The target was a DUF2218 domain-containing protein from Actinomycetes, possibly just one domain of it: MPHHLLTAHADVATDAPARYAKQLLAHLGRKLEFTTHGATSTARIGDATAEVTIGDGVLTLRATSADEQGLATVEDVLGRHLESFGQRAGLVVTWVRTPTVDAEEPA

The starting binder was an antibody Fv, numbered here sequentially along each chain: VH: QVQLVQSGAEVKKPGASVKVSCKAFGYTFTSYSMHWVRQAPGQGLEWVGWIHLIIDFTNYAQKFQGRVTMTRDTSISTAYMELSRLRSDDTAVYYCAREDHLYRKLDIWGQGTMVTVSS VL: DIQMTQSPSSVSASVGDRVTIACRASESVNNYLNWYQQRPGKAPQLLIYAASNLQSGVPSRFSGSGSGTDFTLTINSLQPEDFATYYCQQSRHLPYTFGGGTKLEIK

A model of the two together, with the target as the first chain:
């Protein structure tokens, strides 16, 4: 859609990925509209996109934005809340920024 | 230059409300969160709450829940804190402080607003 | 809530001295620990973020160390302008919490 997108993800290892996803989505859903397709739930935060994916032994968080500030916003909203819910379990959210894929602009 | 400028000092009677403003200059207002921190005379720093400036999500310290409301007007880059049912132990300097999301640091603070609650 | 304990509550030192201030968290805050300086009648100013990173514009005589629950602020050649109160603050989880402060007095 935009001509240049930034992405980041965090794979959060846990033996309760569905439970944490349920807590996160229920809490954030008071202000955000999540749409669920399969194991992935998606919402907009400003012009950025937040995704939560339930996996086997892992909860994957993903952020996509046209700029770095939008990316940081999604990272904070998702990461801060998940770490709060997983405080006693010591959950840590570590974001990995991925290079954009732009078929139009090869090196 | 990056700065936060707060509204002027207030003197209130017990039971009244106060609304403090915090206007941002020199940066993109919605790229940061806003915190409010107070300091009673001769005392340490006490966190009051936080607001996310894009999605208007808030979190308040338990002792203020039900008495504090944090809002913002993004068109004028201004955050607000309203505290109701004031009592004498709400007398304090109230600071706004922006949060850098990458490092979770309060890197820019307003000058503070003295709120005095007396009979 | 995460409790932050600072020690000492006050310290007297001479210009040129090395001063160390300790901060302990009631549970791990990883490296989400900030230090602030507050001069009388002024707003706090950020010195150190993420336990050990020097904020832009802060003199190099200030340093921070530690992780988890035990943290230290060090001033390595005390200057007259360092006469202030110092606060640690955790930013791992909301509500953010501050230490009780350490008042540094110049002999």

The site was mostly helical. One stretch of the target, from Q69 to Q87, presented the charged D76, R80 and E83 alongside A72, T73, V77 and H81. Helical H27 and K31, strand residue I45 and loop residues such as L32 and L91 also belonged to this surface. All structures and binding effects described here were computed rather than measured. Each candidate was compared with the template, the best design up to that point.

## Heavy-chain H101Q

In the starting design, heavy-chain H101 in CDR-H3 lay against target D76. With glutamine there, the candidate came out about level in the prediction. Q101 packed on the same aspartate, suggesting that this contact did not need an imidazole ring. The template kept its histidine.

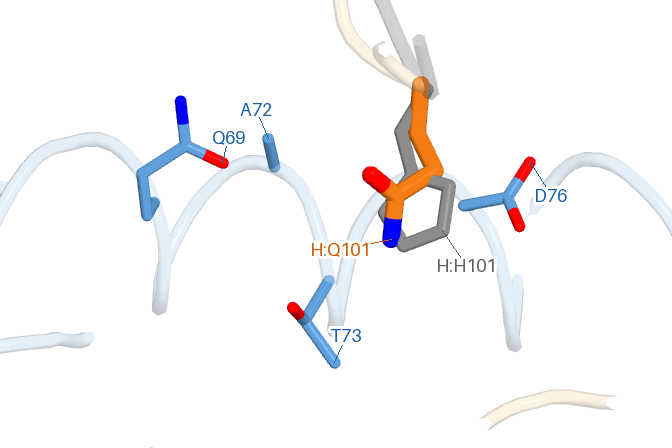
Heavy-chain H101Q beside target Q69, A72, T73 and D76, with the old side chain gray, the new one orange and the target residues blue. The close-ups each come from a single predicted structure, whose polar contacts are dashed; the text follows the consensus of the predictions, so the two can differ.

## Heavy-chain E99D

Heavy-chain E99, also in CDR-H3, formed a salt bridge with target R80 while sitting near the like-charged target D76. The aspartate candidate was predicted to bind worse. It could not be placed reliably on the target, so the idea that a shorter side chain met R80 less comfortably remained a guess.

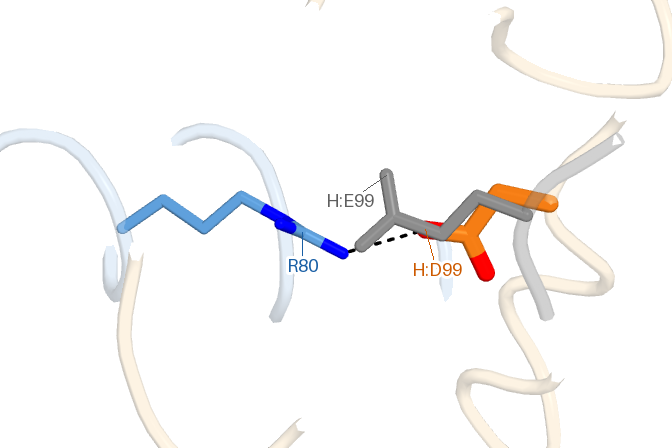
Heavy-chain E99D with target R80.

## Heavy-chain H101R

Arginine replaced the heavy-chain histidine that rested on target D76, and the candidate scored below the template. A positive charge beside an aspartate looks attractive, but no dependable pose emerged to show such a pairing. The long side chain may have been hard to accommodate against the helix.

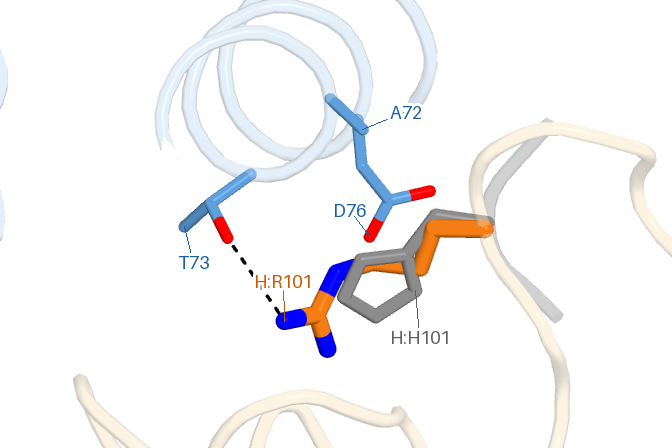
Heavy-chain H101R with target A72, T73 and D76.

## Heavy-chain F57E

In CDR-H2, heavy-chain F57 leaned its ring on target H27, K31 and H81. Changing it to glutamate put the candidate far ahead in the prediction, and it became the template.

E57 hydrogen-bonded to target H27 and H81 and still packed against H81. Elsewhere, light-chain L94 lost its packing on target R80. Histidines and a lysine make a polar, somewhat basic patch, and a carboxylate probably suited it by accepting hydrogen bonds that a phenyl ring left unsatisfied.

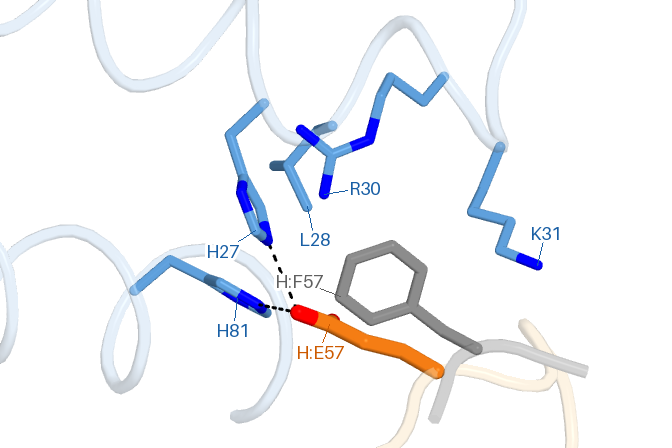
Heavy-chain F57E among target H27, L28, R30, K31 and H81.

## Heavy-chain E57W

Tryptophan took the place of the new heavy-chain glutamate, the hydrogen-bonding partner of target H27 and H81. By the model, this candidate was much less likely to bind. Its placement was uncertain, but trading a carboxylate for a bulky indole plausibly cost both polar pairing and fit.

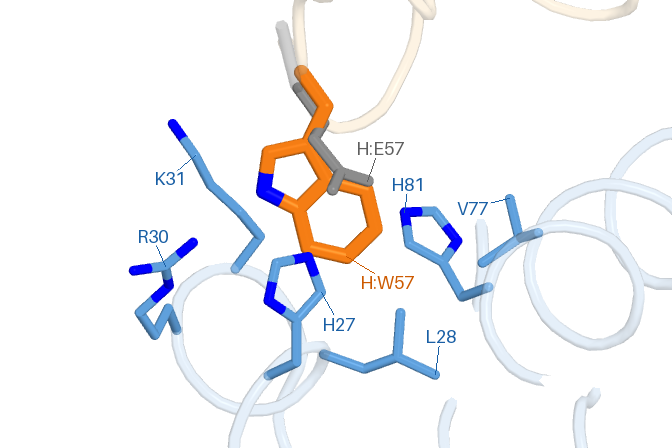
Heavy-chain E57W with target H27, L28, R30, K31, V77 and H81.

## Heavy-chain S31D

Heavy-chain S31 in CDR-H1 only grazed target Q69 in the current template. The aspartate candidate scored above it and was carried forward, so the template now held S31D/F57E. D31 packed against Q69, perhaps because the larger polar side chain closed the gap to the glutamine. No hydrogen bond or salt bridge appeared that would point to a specific role for its charge.

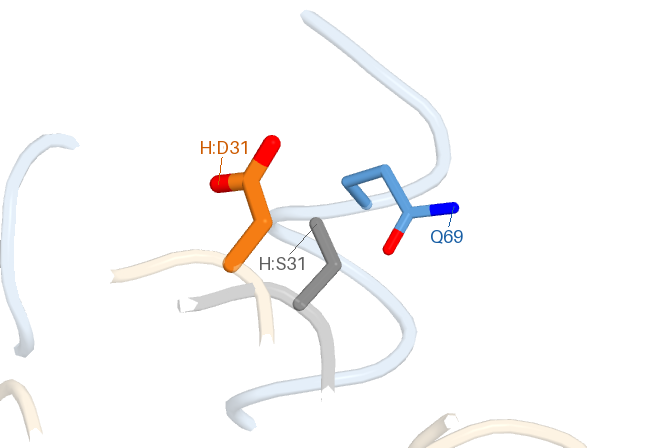
Heavy-chain S31D next to target Q69.

## Heavy-chain I55K

Heavy-chain I55 in CDR-H2 made a hydrophobic contact with target V77. With lysine in its place, the candidate was predicted to bind far worse. There was no trustworthy pose to inspect, although pressing a charged amine against valine would be expected to strip away water with little in return.

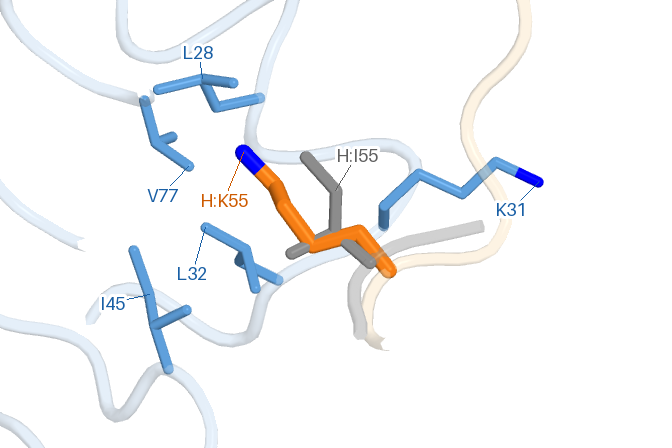
Heavy-chain I55K laid onto the template's pose, with target L28, K31, L32, I45 and V77.

## Heavy-chain E99G

This mutation removed the side chain of heavy-chain E99, the salt-bridge partner of target R80. The candidate fell far behind in the prediction. G99 had no stable contact with the target, and renewed packing of light-chain L94 on R80 did not compensate. Losing a well-placed carboxylate was the likely cause, and glycine may also have loosened CDR-H3.

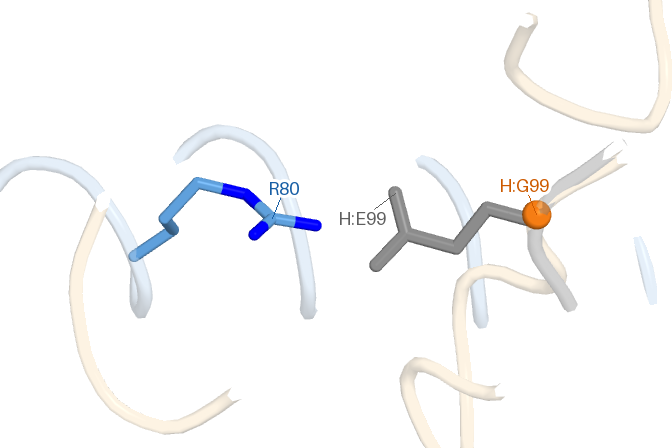
Heavy-chain E99G beside target R80.

## Heavy-chain E99D on the updated template

Heavy-chain E99, still paired with target R80, was again shortened to aspartate, now in the S31D/F57E background. The candidate scored far below the template. This time D99 could be seen forming the salt bridge with R80, so the contacts alone did not explain the loss. Together with the earlier aspartate and glycine results, it suggested that glutamate's reach mattered as well as its charge.

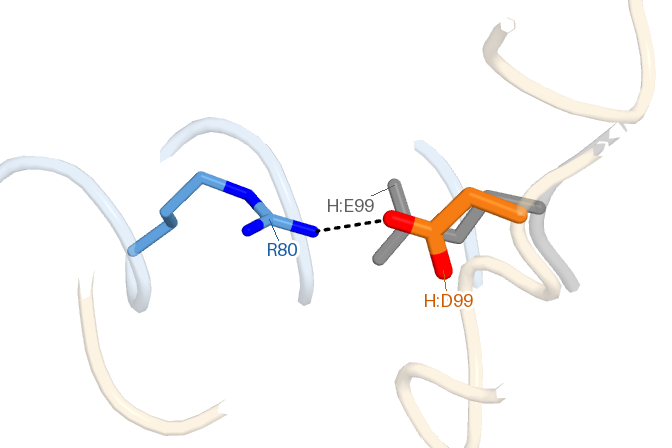
Heavy-chain E99D shown with target R80.

## Heavy-chain R104Y

Heavy-chain R104 in CDR-H3 formed salt bridges with target D76 and E83, despite lying close to the positive target R80. Tyrosine here made binding much less likely, by the model.

Y104 hydrogen-bonded to D76 and packed on D76 and R80. Heavy-chain L102 gained a contact with target A72, while light-chain R92 lost its hydrogen bond to the backbone of target L91. Pairing with the acids was apparently worth more than the added packing or any relief from repulsion by R80.

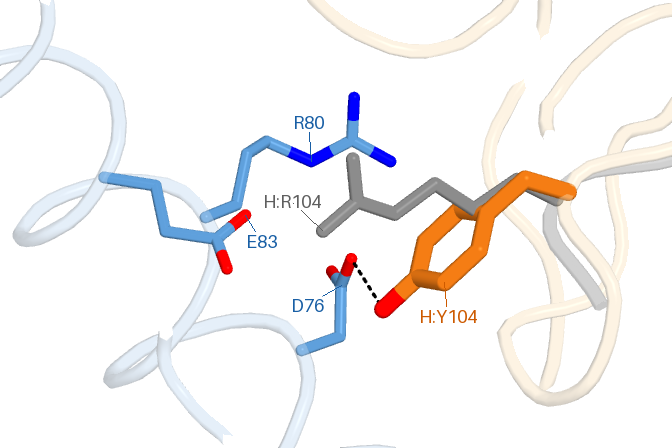
Heavy-chain R104Y with target D76, R80 and E83.

## Heavy-chain W50N

Heavy-chain W50 in CDR-H2 made only glancing contact with target R80. Its replacement by asparagine came out behind in the prediction. N50 held no consistent contact with the target, though heavy-chain L102 again settled on target A72. The direct contacts explained little, and the indole may have mattered more as a support for neighboring binder side chains.

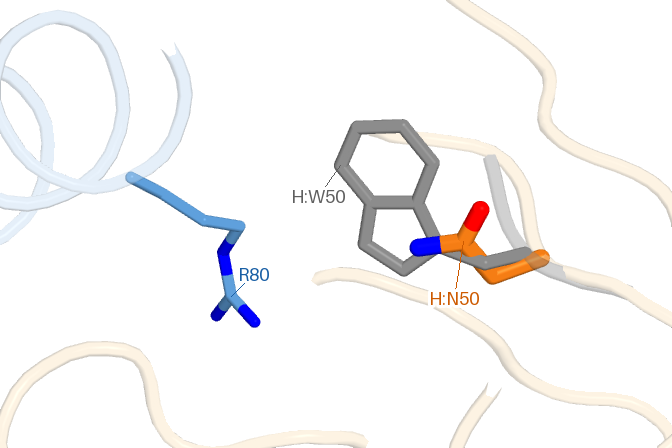
Heavy-chain W50N near target R80.

## Light-chain L94S

Light-chain L94 in CDR-L3, which by now just brushed target R80, was changed to serine. The candidate was predicted to bind worse. S94 made no lasting contact with the target. As at heavy-chain position 50, a small polar residue had replaced a larger hydrophobic one, possibly leaving the interactions around R80 less sheltered.

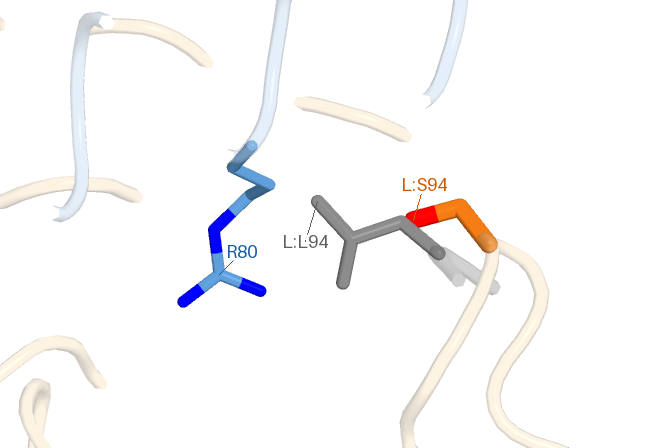
Light-chain L94S near target R80.

## Heavy-chain E57I

Isoleucine was substituted for heavy-chain E57, which hydrogen-bonded to target H27 and H81. This candidate scored far below the template.

I57 packed on target L28 and K31 instead, and its neighbors adjusted. Heavy-chain W50 met target H81, heavy-chain I55 met target I45, and heavy-chain D56 exchanged its backbone hydrogen bond to target K31 for a salt bridge. These additions did not make up the difference, which argued for the particular value of hydrogen bonding to the histidines.

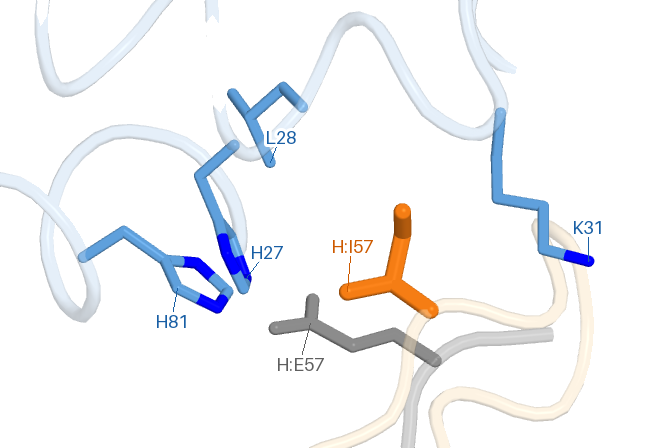
Heavy-chain E57I with target H27, L28, K31 and H81.

## Heavy-chain I54S

Heavy-chain I54 in CDR-H2 sat against I45 on a target strand. Serine left the candidate far behind in the prediction. S54 scarcely reached I45, so the loss probably reflected the removal of a snug contact between aliphatic side chains, which a small hydroxyl group could not reproduce.

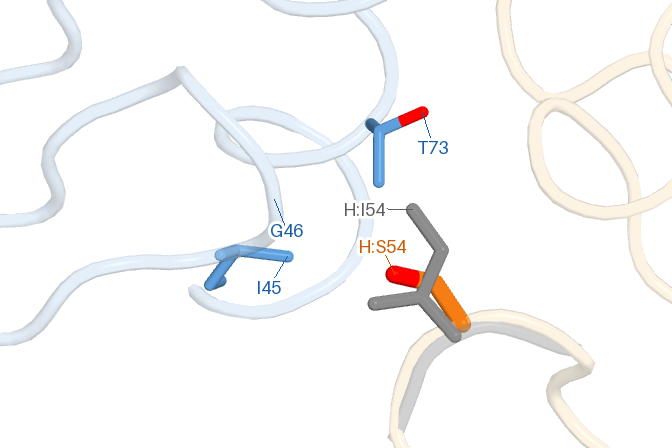
Heavy-chain I54S with target I45, G46 and T73.

## Heavy-chain E57A

Heavy-chain E57, the partner of target H27 and H81, was trimmed to alanine. Predicted binding was far worse, and the complex had no well-defined pose. Since a methyl group is unlikely to crowd anything, bulk alone seemed a poor explanation for the losses at this position. What alanine, isoleucine, tryptophan and the original phenylalanine all lacked was the carboxylate.

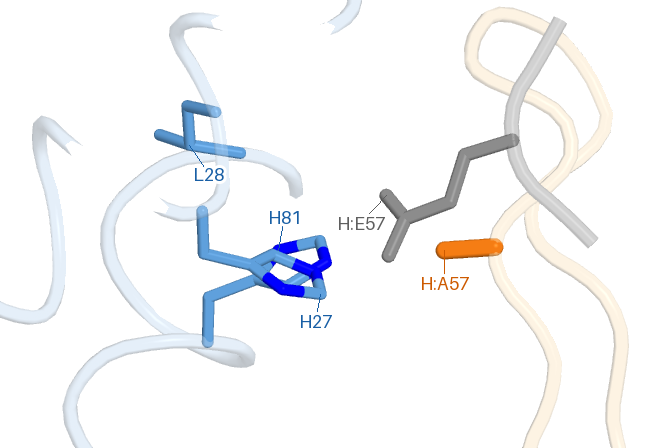
Heavy-chain E57A with target H27, L28 and H81.

## Heavy-chain H101P

In the current template, heavy-chain H101 packed on target A72, T73 and D76 and hydrogen-bonded to T73. The proline candidate scored about the same, and the template stayed as it was. P101 retained only the packing on D76, and heavy-chain E99 now lay close to that same acid. The histidine's extra contacts may have contributed little, or proline may have offset their loss by stiffening the loop.

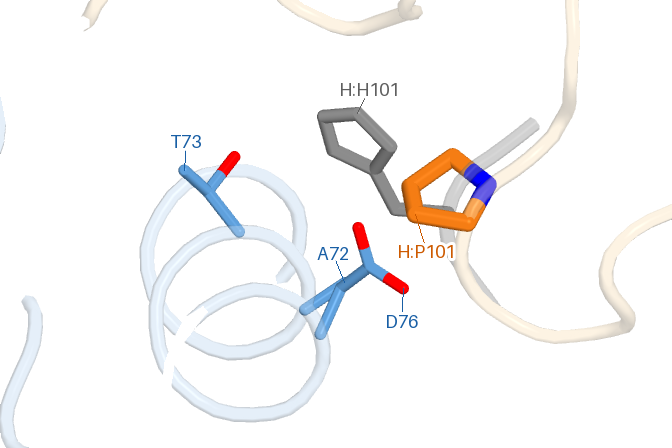
Heavy-chain H101P with target A72, T73 and D76.

## Heavy-chain I55P

Proline replaced heavy-chain I55, the residue resting on target V77. By the model, the candidate was far less likely to bind, and its position on the target remained unresolved. Proline is nonpolar, but it has less reach than isoleucine and restricts the backbone. Like lysine, it may have spoiled the fit against V77, and it could also have distorted CDR-H2.

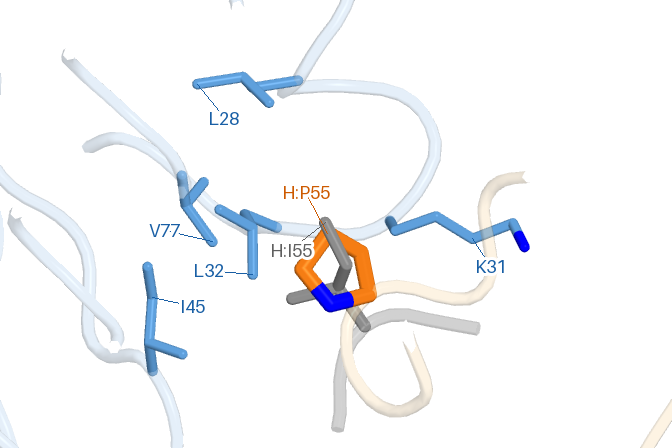
Heavy-chain I55P laid onto the template's pose, with target L28, K31, L32, I45 and V77.

## The resulting design

The best design overall carried heavy-chain S31D/F57E. It came out far ahead of the start in the prediction, with a confidently modelled interface.

Its sequence was: VH: QVQLVQSGAEVKKPGASVKVSCKAFGYTFTDYSMHWVRQAPGQGLEWVGWIHLIIDETNYAQKFQGRVTMTRDTSISTAYMELSRLRSDDTAVYYCAREDHLYRKLDIWGQGTMVTVSS VL: DIQMTQSPSSVSASVGDRVTIACRASESVNNYLNWYQQRPGKAPQLLIYAASNLQSGVPSRFSGSGSGTDFTLTINSLQPEDFATYYCQQSRHLPYTFGGGTKLEIK

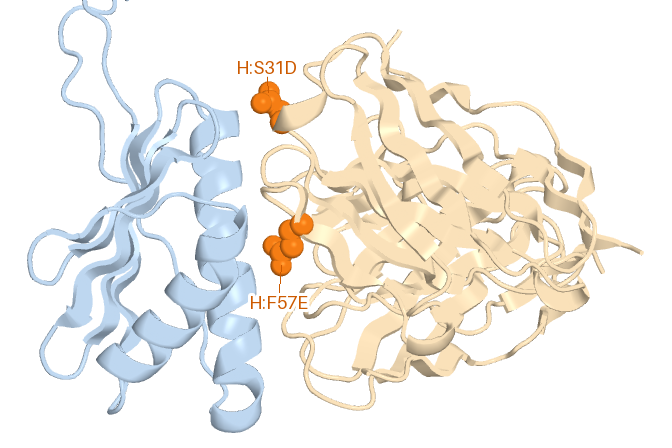
The whole final complex, with the target pale blue, the binder pale orange and the mutated heavy-chain side chains D31 and E57 as orange spheres.

The predictions favored a binder that matched this surface patch by patch. On the heavy chain, that meant glutamate at 57 for target H27 and H81, the full length of glutamate at 99 for target R80, and arginine at 104 for target D76 and E83. It also meant hydrophobic isoleucines at 54 and 55 against target I45 and V77, with aspartate preferred over serine at 31 beside target Q69. Light-chain E27, R92, H93 and Y96 completed the interface around target R80, E83, Q87 and L91, although none was varied.

The predictions disfavored nonpolar residues at heavy-chain 57, shortening heavy-chain E99, neutralizing heavy-chain R104 with tyrosine, and interrupting the isoleucine pair with serine, lysine or proline. They also favored keeping the bulk of heavy-chain W50 and light-chain L94, however lightly these touched the target. Among the positions tested, heavy-chain 101 offered the most freedom, accepting glutamine or proline but not arginine.